A tyrosine on a strand near the N-terminus marked this binding site, flanked by valine, leucine and isoleucine side chains, with charged residues nearby. It belonged to the target, a peptidase S24/S26A/S26B/S26C domain-containing protein from Burkholderia multivorans.

Target sequence: MTDRYQYVLMPAREMAPRVKEGEAVVFDTQDTPHPQDDVLVELENGNFLIRSLVSMTDSAYRLRQYSPAAVTTLARDRVKAIYPIVGRIRPDLMRQEGHTDA

The starting design was an 87-residue minibinder: MKIRKFGKKQVSVFVDEKDKKLVLRIARKLFPKLKFRYSDKRFNADLYSVPGKVRVLVVREGNDYNIATGFATEKDFERFVKELEKH

Computed backbone of the complex, before any changes:
Amino acid sequence: MTDRYQYVLMPAREMAPRVKEGEAVVFDTQDTPHPQDDVLVELENGNFLIRSLVSMTDSAYRLRQYSPAAVTTLARDRVKAIYPIVGRIRPDLMRQEGHTDA
Amino acid sequence: MKIRKFGKKQVSVFVDEKDKKLVLRIARKLFPKLKFRYSDKRFNADLYSVPGKVRVLVVREGNDYNIATGFATEKDFERFVKELEKH
Repeated sequence: MTDRYQYVLMPAREMAPRVKEGEAVVFDTQDTPHPQDDVLVELENGNFLIRSLVSMTDSAYRLRQYSPAAVTTLARDRVKAIYPIVGRIRPDLMRQEGHTDA
Repeated sequence: MKIRKFGKKQVSVFVDEKDKKLVLRIARKLFPKLKFRYSDKRFNADLYSVPGKVRVLVVREGNDYNIATGFATEKDFERFVKELEKH
């Protein structure tokens, strides 16, 4: 078993069309992100965010989403970990079965 | 079995081949319509799903597996996690 690459399924649409709901993102837990990377942000409350990293300071990250377009500031003390996203895996074929993807 | 939660609707499980079969059995028990959808050869990953309910990504990493499962509801997440914890 390796711990380097981890996987989450994109739960919402805020990164569309860049990261679509239902895509799996692959993130590298052994690397540090740089500005312009997409990132997985683990929050201290146990939740996560997927965003684009605009910039960072000693106290905060500036994070971009696309739908709706917005840039927000997230204090570092609310972040458990931040990792670069290094790949995406195609979503399943939900639309062919006629179900609405929640 | 090592379990890592991402919020209240996603869980990753790190297992060997024996426990991979167990995790998939639990998933099929809770979601009998679970079907294979797609493989990604770049990541050695297989996707199974019931649209609108559950997605199970099975990633082979050497002799082990990382199984990332996402649910539409917290209730289904909790049921799945409880079944995992029995083993």

Every structure and binding outcome here came from computation, not from experiment. Each variant made one mutation in the working design, the best design up to that point, and was compared with it.

The first variant changed binder leucine 47 to methionine, on strand 4, where the leucine had rested against the target's Asp92. Predicted affinity rose sharply, and Met47 was kept. It packed on target Leu9 instead, while binder Asn66 lost its hydrogen bond to target Gln6. A flexible, nonpolar side chain probably found a better partner in leucine than its predecessor had in a charged aspartate.

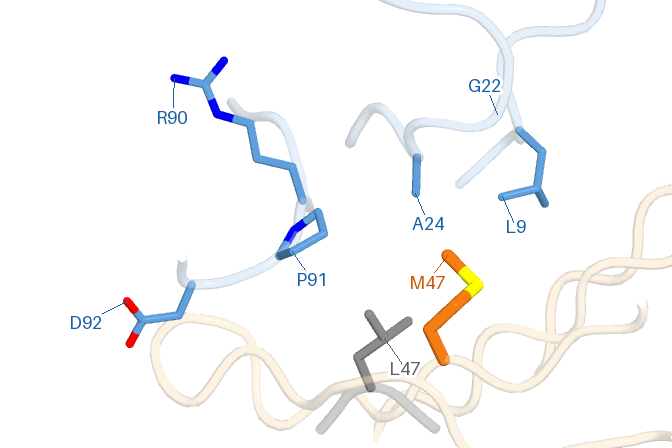
Leucine 47 to methionine, with the old side chain in gray, the new one in orange and target residues, including Leu9 and Asp92, in blue. Dashes in these pictures mark polar contacts in a single prediction; the text follows the consensus of the predictions, so the two can differ.

On strand 6, binder asparagine 66, now packing only on target Tyr7, was mutated to glutamate. Predicted binding was improved, and the mutation joined the working design. Glu66 lay against target Gln6 and Tyr7 and hydrogen-bonded to the Tyr7 backbone, which its extra length may have brought within reach. Other contacts shifted too, including a new hydrogen bond from binder Arg4 to target Gln6, so the benefit may not have been purely local.

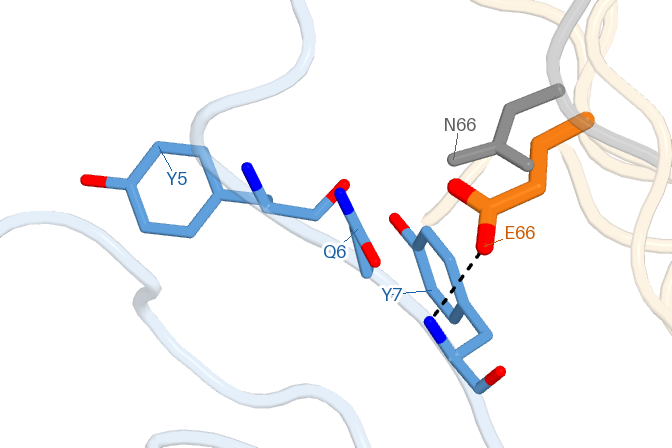
Asparagine 66 to glutamate, beside target Tyr5, Gln6 and Tyr7.

Binder arginine 37, on strand 3, had no lasting contact with the target at this stage when it was changed to glutamine. Predicted binding was essentially unchanged, and the arginine stayed. Glutamine found no steady partner either, which likely explained why removing the charge mattered so little.

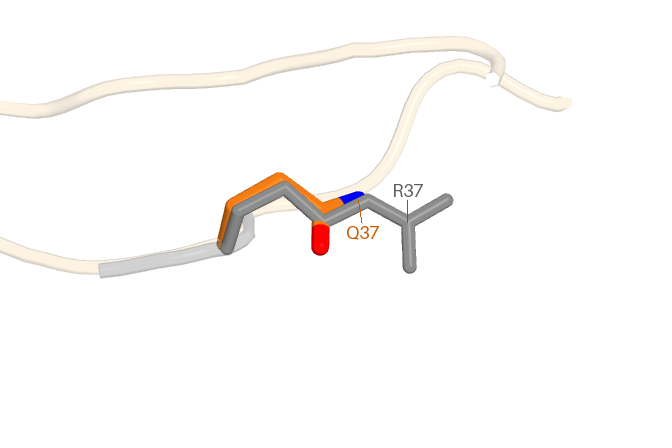
Arginine 37 to glutamine, with no target residue near enough to draw.

Mutating binder valine 59 to isoleucine added a carbon to a strand 5 side chain that touched target Tyr7. This was predicted to weaken binding greatly, and valine was retained. Isoleucine still met Tyr7, but binder Asp40 and Arg42 lost their hydrogen bonds to the target backbone at Arg90 and Arg88. The added bulk may have nudged the binder out of place.

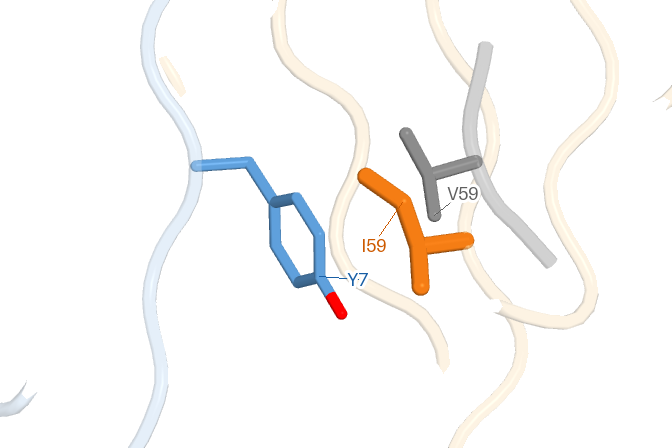
Valine 59 to isoleucine, next to target Tyr7.

Binder glutamine 10, on strand 2, packed against target Val8 and Leu9 and hydrogen-bonded to the Leu9 backbone. When it was shortened to asparagine, predicted affinity fell, and the variant was dropped. Asn10 kept the hydrogen bond and the Val8 contact but traded packing on Leu9 for target Phe48. Binder Met47 also came off Leu9, suggesting that holding the same bond with a shorter arm disturbed the nearby packing.

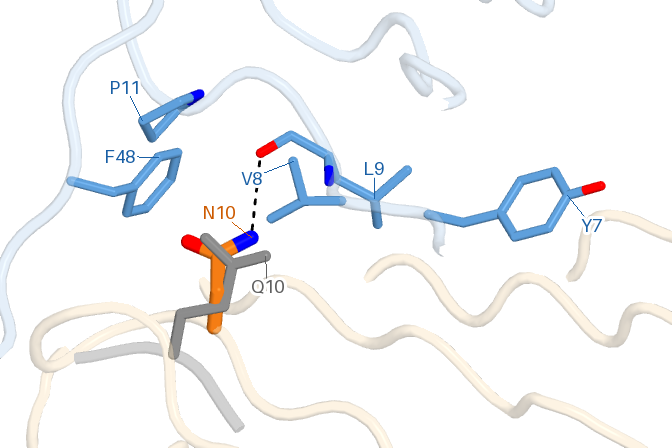
Glutamine 10 to asparagine, with target Val8, Leu9 and Phe48.

The next variant reversed a charge on strand 5, changing binder glutamate 61 to lysine. The glutamate had only grazed target Thr2, Tyr5 and Tyr7. The mutation was predicted to strengthen binding and was carried forward. Lys61 formed a salt bridge with target Asp3, packed on Asp3 and Tyr7, and hydrogen-bonded to the Tyr5 backbone. A long, positive side chain plausibly suited this acidic spot better than another acid did.

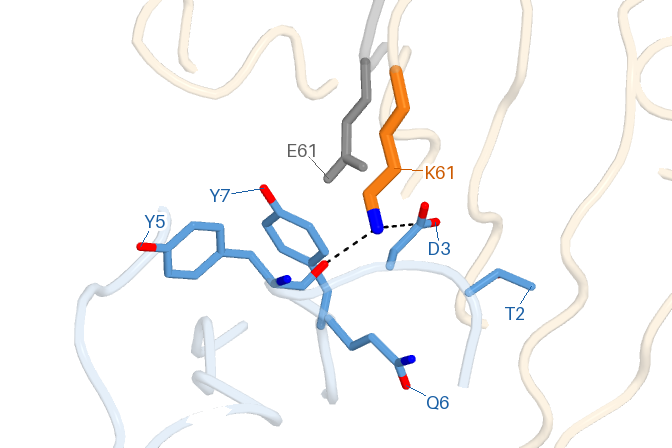
Glutamate 61 to lysine, near target Asp3, Tyr5 and Tyr7.

Binder glycine 70, which brushed target Leu9 from strand 6, was also mutated to lysine. Predicted binding was reduced, so glycine remained. The lysine reached target Leu9, Met10 and Pro11, but binder Leu57 lost contact with target Ala24, as did binder Lys61 with Tyr7. Making room for a long side chain apparently cost more than its new contacts returned.

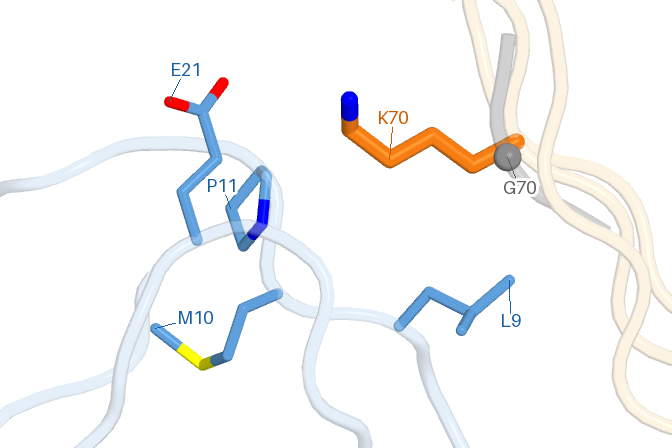
Glycine 70 to lysine, alongside target Leu9, Met10, Pro11 and Glu21.

In helix 2, binder glutamate 83 had no regular partner on the target and was replaced with leucine. Predicted affinity held about level, and the mutation was not adopted. Leu83 did not engage the target either, presumably lying too far away for its nonpolar surface to help.

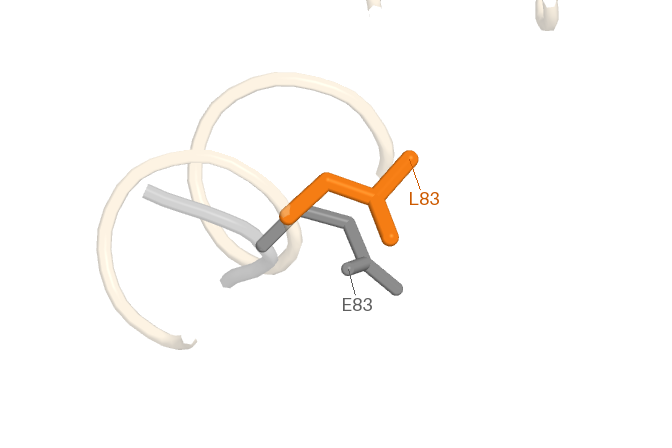
Glutamate 83 to leucine, with no target residue within drawing range.

Binder phenylalanine 6, on strand 1, sat against target Val8, Phe27 and Phe48. Changing it to isoleucine made predicted affinity fall steeply, and the working design kept its phenylalanine. Ile6 still touched Val8 and Phe48 but missed Phe27, and binder Met47 and Leu57 lost their respective contacts with target Leu9 and Ala24. This aromatic patch seemed to need the reach and flat face of a ring.

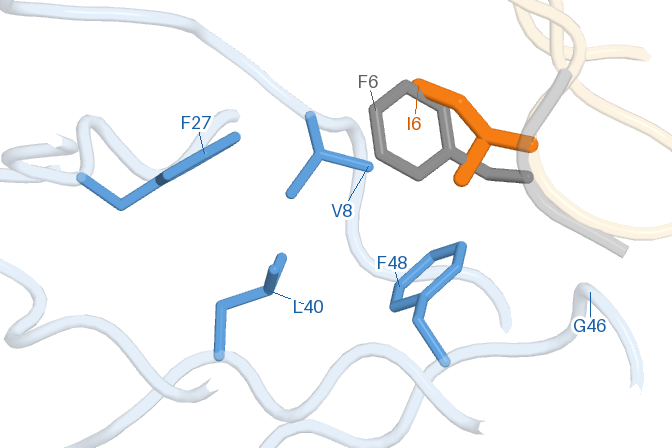
Phenylalanine 6 to isoleucine, among target Val8, Phe27 and Phe48.

Binder lysine 29 to arginine preserved the charge at a helix 1 position that made no consistent target contact. There was no real change in predicted binding, and lysine stayed. Arg29 likewise remained out of the interface, the likely reason, although binder Gln10 regained a contact with target Val8.

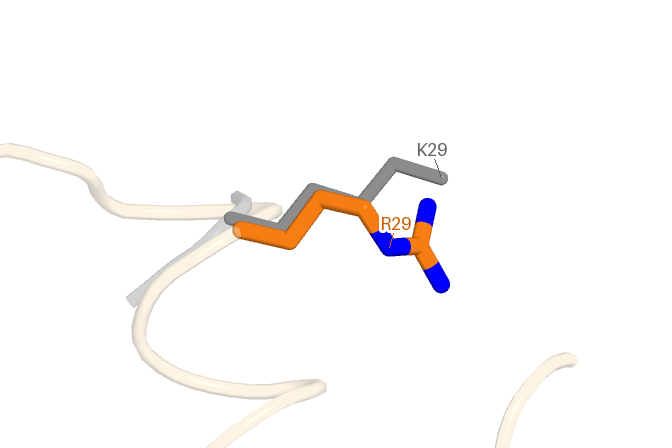
Lysine 29 to arginine, with no target residue close enough to show.

Binder asparagine 63, a loop residue without a steady target partner, was then changed to aspartate. Predicted binding stayed much the same, as did the working design. Binder Gln10 again picked up target Val8, but Asp63 itself formed no stable contact, so its new charge probably had little to act on.

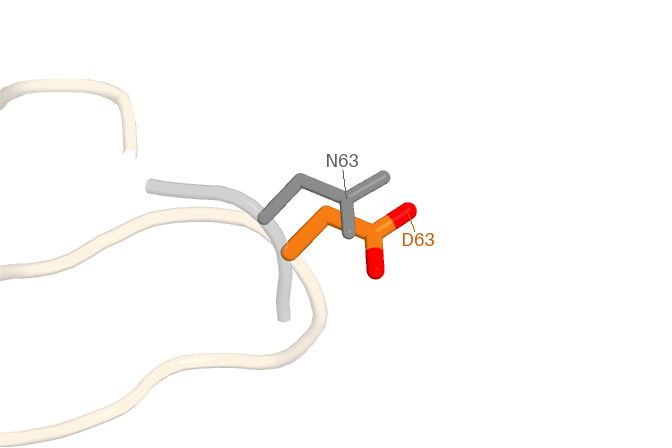
Asparagine 63 to aspartate, with the target too distant to appear.

On strand 3, binder aspartate 40 leaned on target Ile89 and was mutated to proline. A large drop in predicted affinity ruled the variant out. Pro40 still touched Ile89, yet the contacts of binder Met47 with target Leu9 and binder Leu57 with target Ala24 disappeared. Proline restricts the backbone and lacks an amide hydrogen, so it may have distorted the strand and its neighbors.

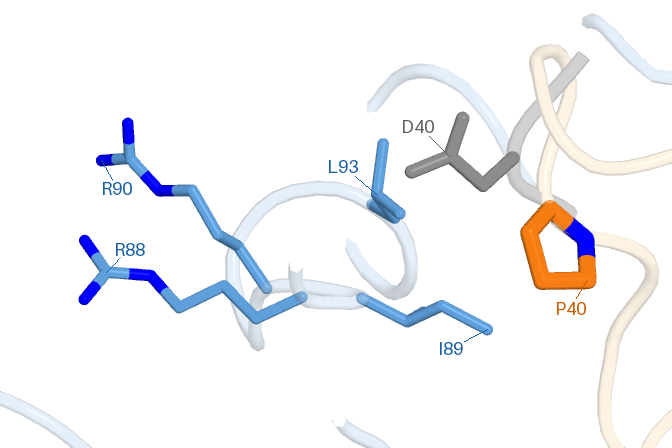
Aspartate 40 to proline, by target Arg88, Ile89 and Arg90.

Binder arginine 55, on strand 5, lay against target Gly22. With phenylalanine in its place, predicted binding was severely reduced, and arginine was retained. The variant could not be placed reliably on the target, leaving no contacts to explain the result. One possibility was that a rigid ring fitted poorly where a flexible, positive side chain had sat near target Glu21.

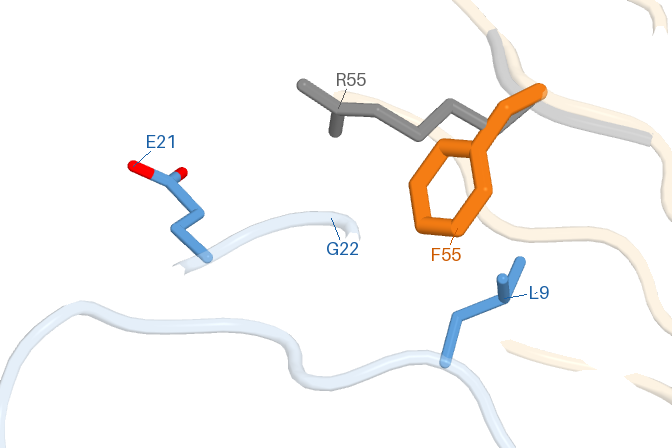
Arginine 55 to phenylalanine, overlaid on the working design's pose, with target Leu9, Glu21 and Gly22.

From a binder loop, phenylalanine 43 spanned target Tyr7, Val26 and Ile89. Its mutation to valine was predicted to weaken binding and was set aside. Val43 only skimmed Tyr7 and Ile89 and no longer reached Val26, while binder Met47 slipped off target Leu9. Without the ring, this nonpolar surface was probably left poorly covered.

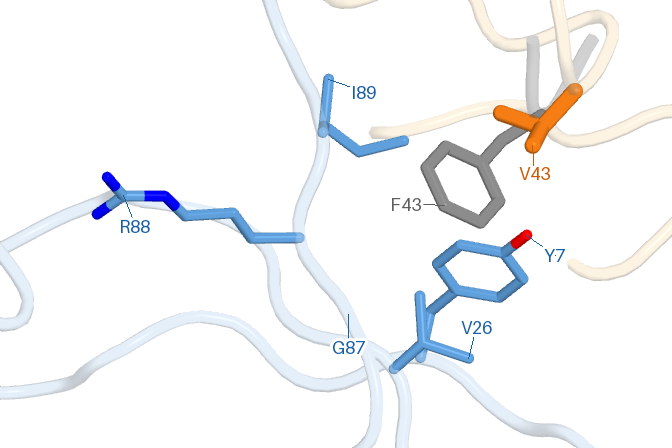
Phenylalanine 43 to valine, facing target Tyr7, Val26 and Ile89.

Another loop residue, binder glycine 7, shared a backbone-to-backbone hydrogen bond with target Gly46 and was changed to histidine. Predicted affinity fell a long way, so glycine stayed. His7 packed on target Asn47 and made a backbone hydrogen bond to it instead, while binder Met47, Leu57 and Lys61 all lost packing. Glycine likely allowed a close approach or loop shape that histidine could not match.

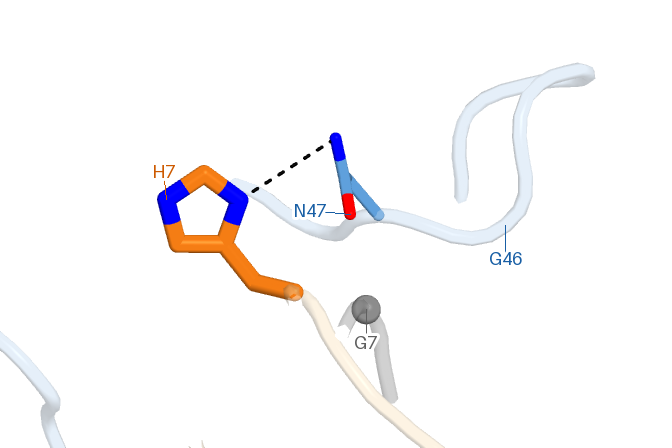
Glycine 7 to histidine, beside target Gly46 and Asn47.

Binder phenylalanine 43, still resting on target Tyr7, Val26 and Ile89, was also mutated to leucine. Predicted binding was greatly reduced, and the variant was discarded. No dependable bound arrangement emerged. Both aliphatic replacements pointed to a preference for the ring, but size alone could not explain why leucine fared worse than the smaller valine.

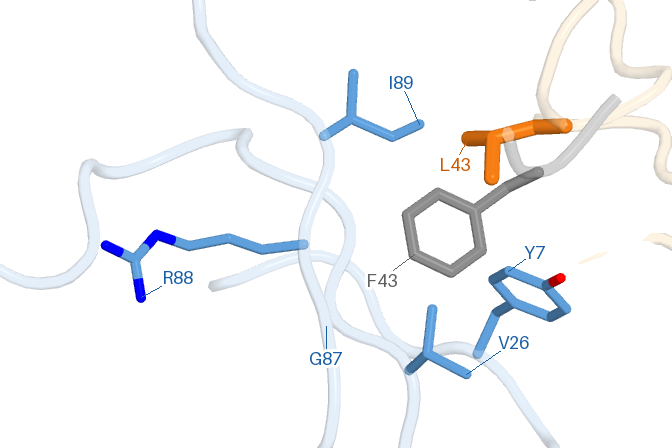
Phenylalanine 43 to leucine, with target Tyr7, Val26 and Ile89.

The best design overall combined leucine 47 to methionine, asparagine 66 to glutamate and glutamate 61 to lysine. Its predicted binding was far stronger than that of the starting design, and its interface was modelled with confidence.

Final sequence: MKIRKFGKKQVSVFVDEKDKKLVLRIARKLFPKLKFRYSDKRFNADMYSVPGKVRVLVVRKGNDYEIATGFATEKDFERFVKELEKH

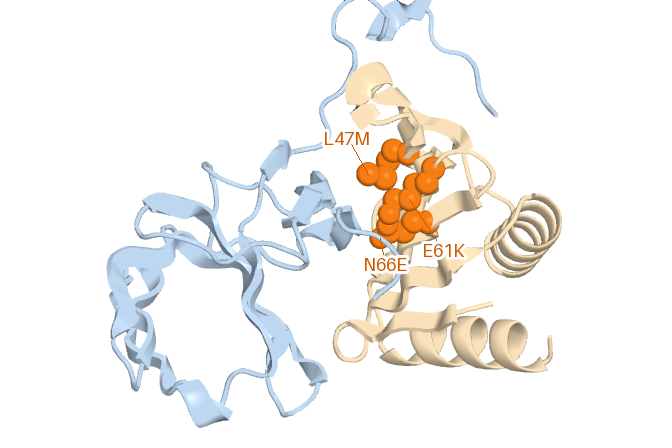
The final complex, with the target in pale blue, the binder in pale orange and the side chains of Met47, Lys61 and Glu66 as orange spheres.

The predictions favored a binder with aromatic rings on the target's nonpolar patches: Phe6 against target Val8, Phe27 and Phe48, and Phe43 against target Tyr7, Val26 and Ile89. Around these, they preferred a flexible methionine at binder position 47 for target Leu9 and a compact valine at 59 for Tyr7. Long polar side chains suited the target's N-terminal stretch, where binder Gln10, Lys61 and Glu66 hydrogen-bonded to the backbone and Lys61 also paired with target Asp3.

The same predictions argued against trading either ring for the aliphatic residues tried, shortening binder Gln10, enlarging Val59, putting bulky side chains on Gly7 or Gly70, placing proline at 40 or replacing Arg55 with phenylalanine. Mutations at binder positions 29, 37, 63 and 83, which had no steady target contact when tested, offered no predicted gain.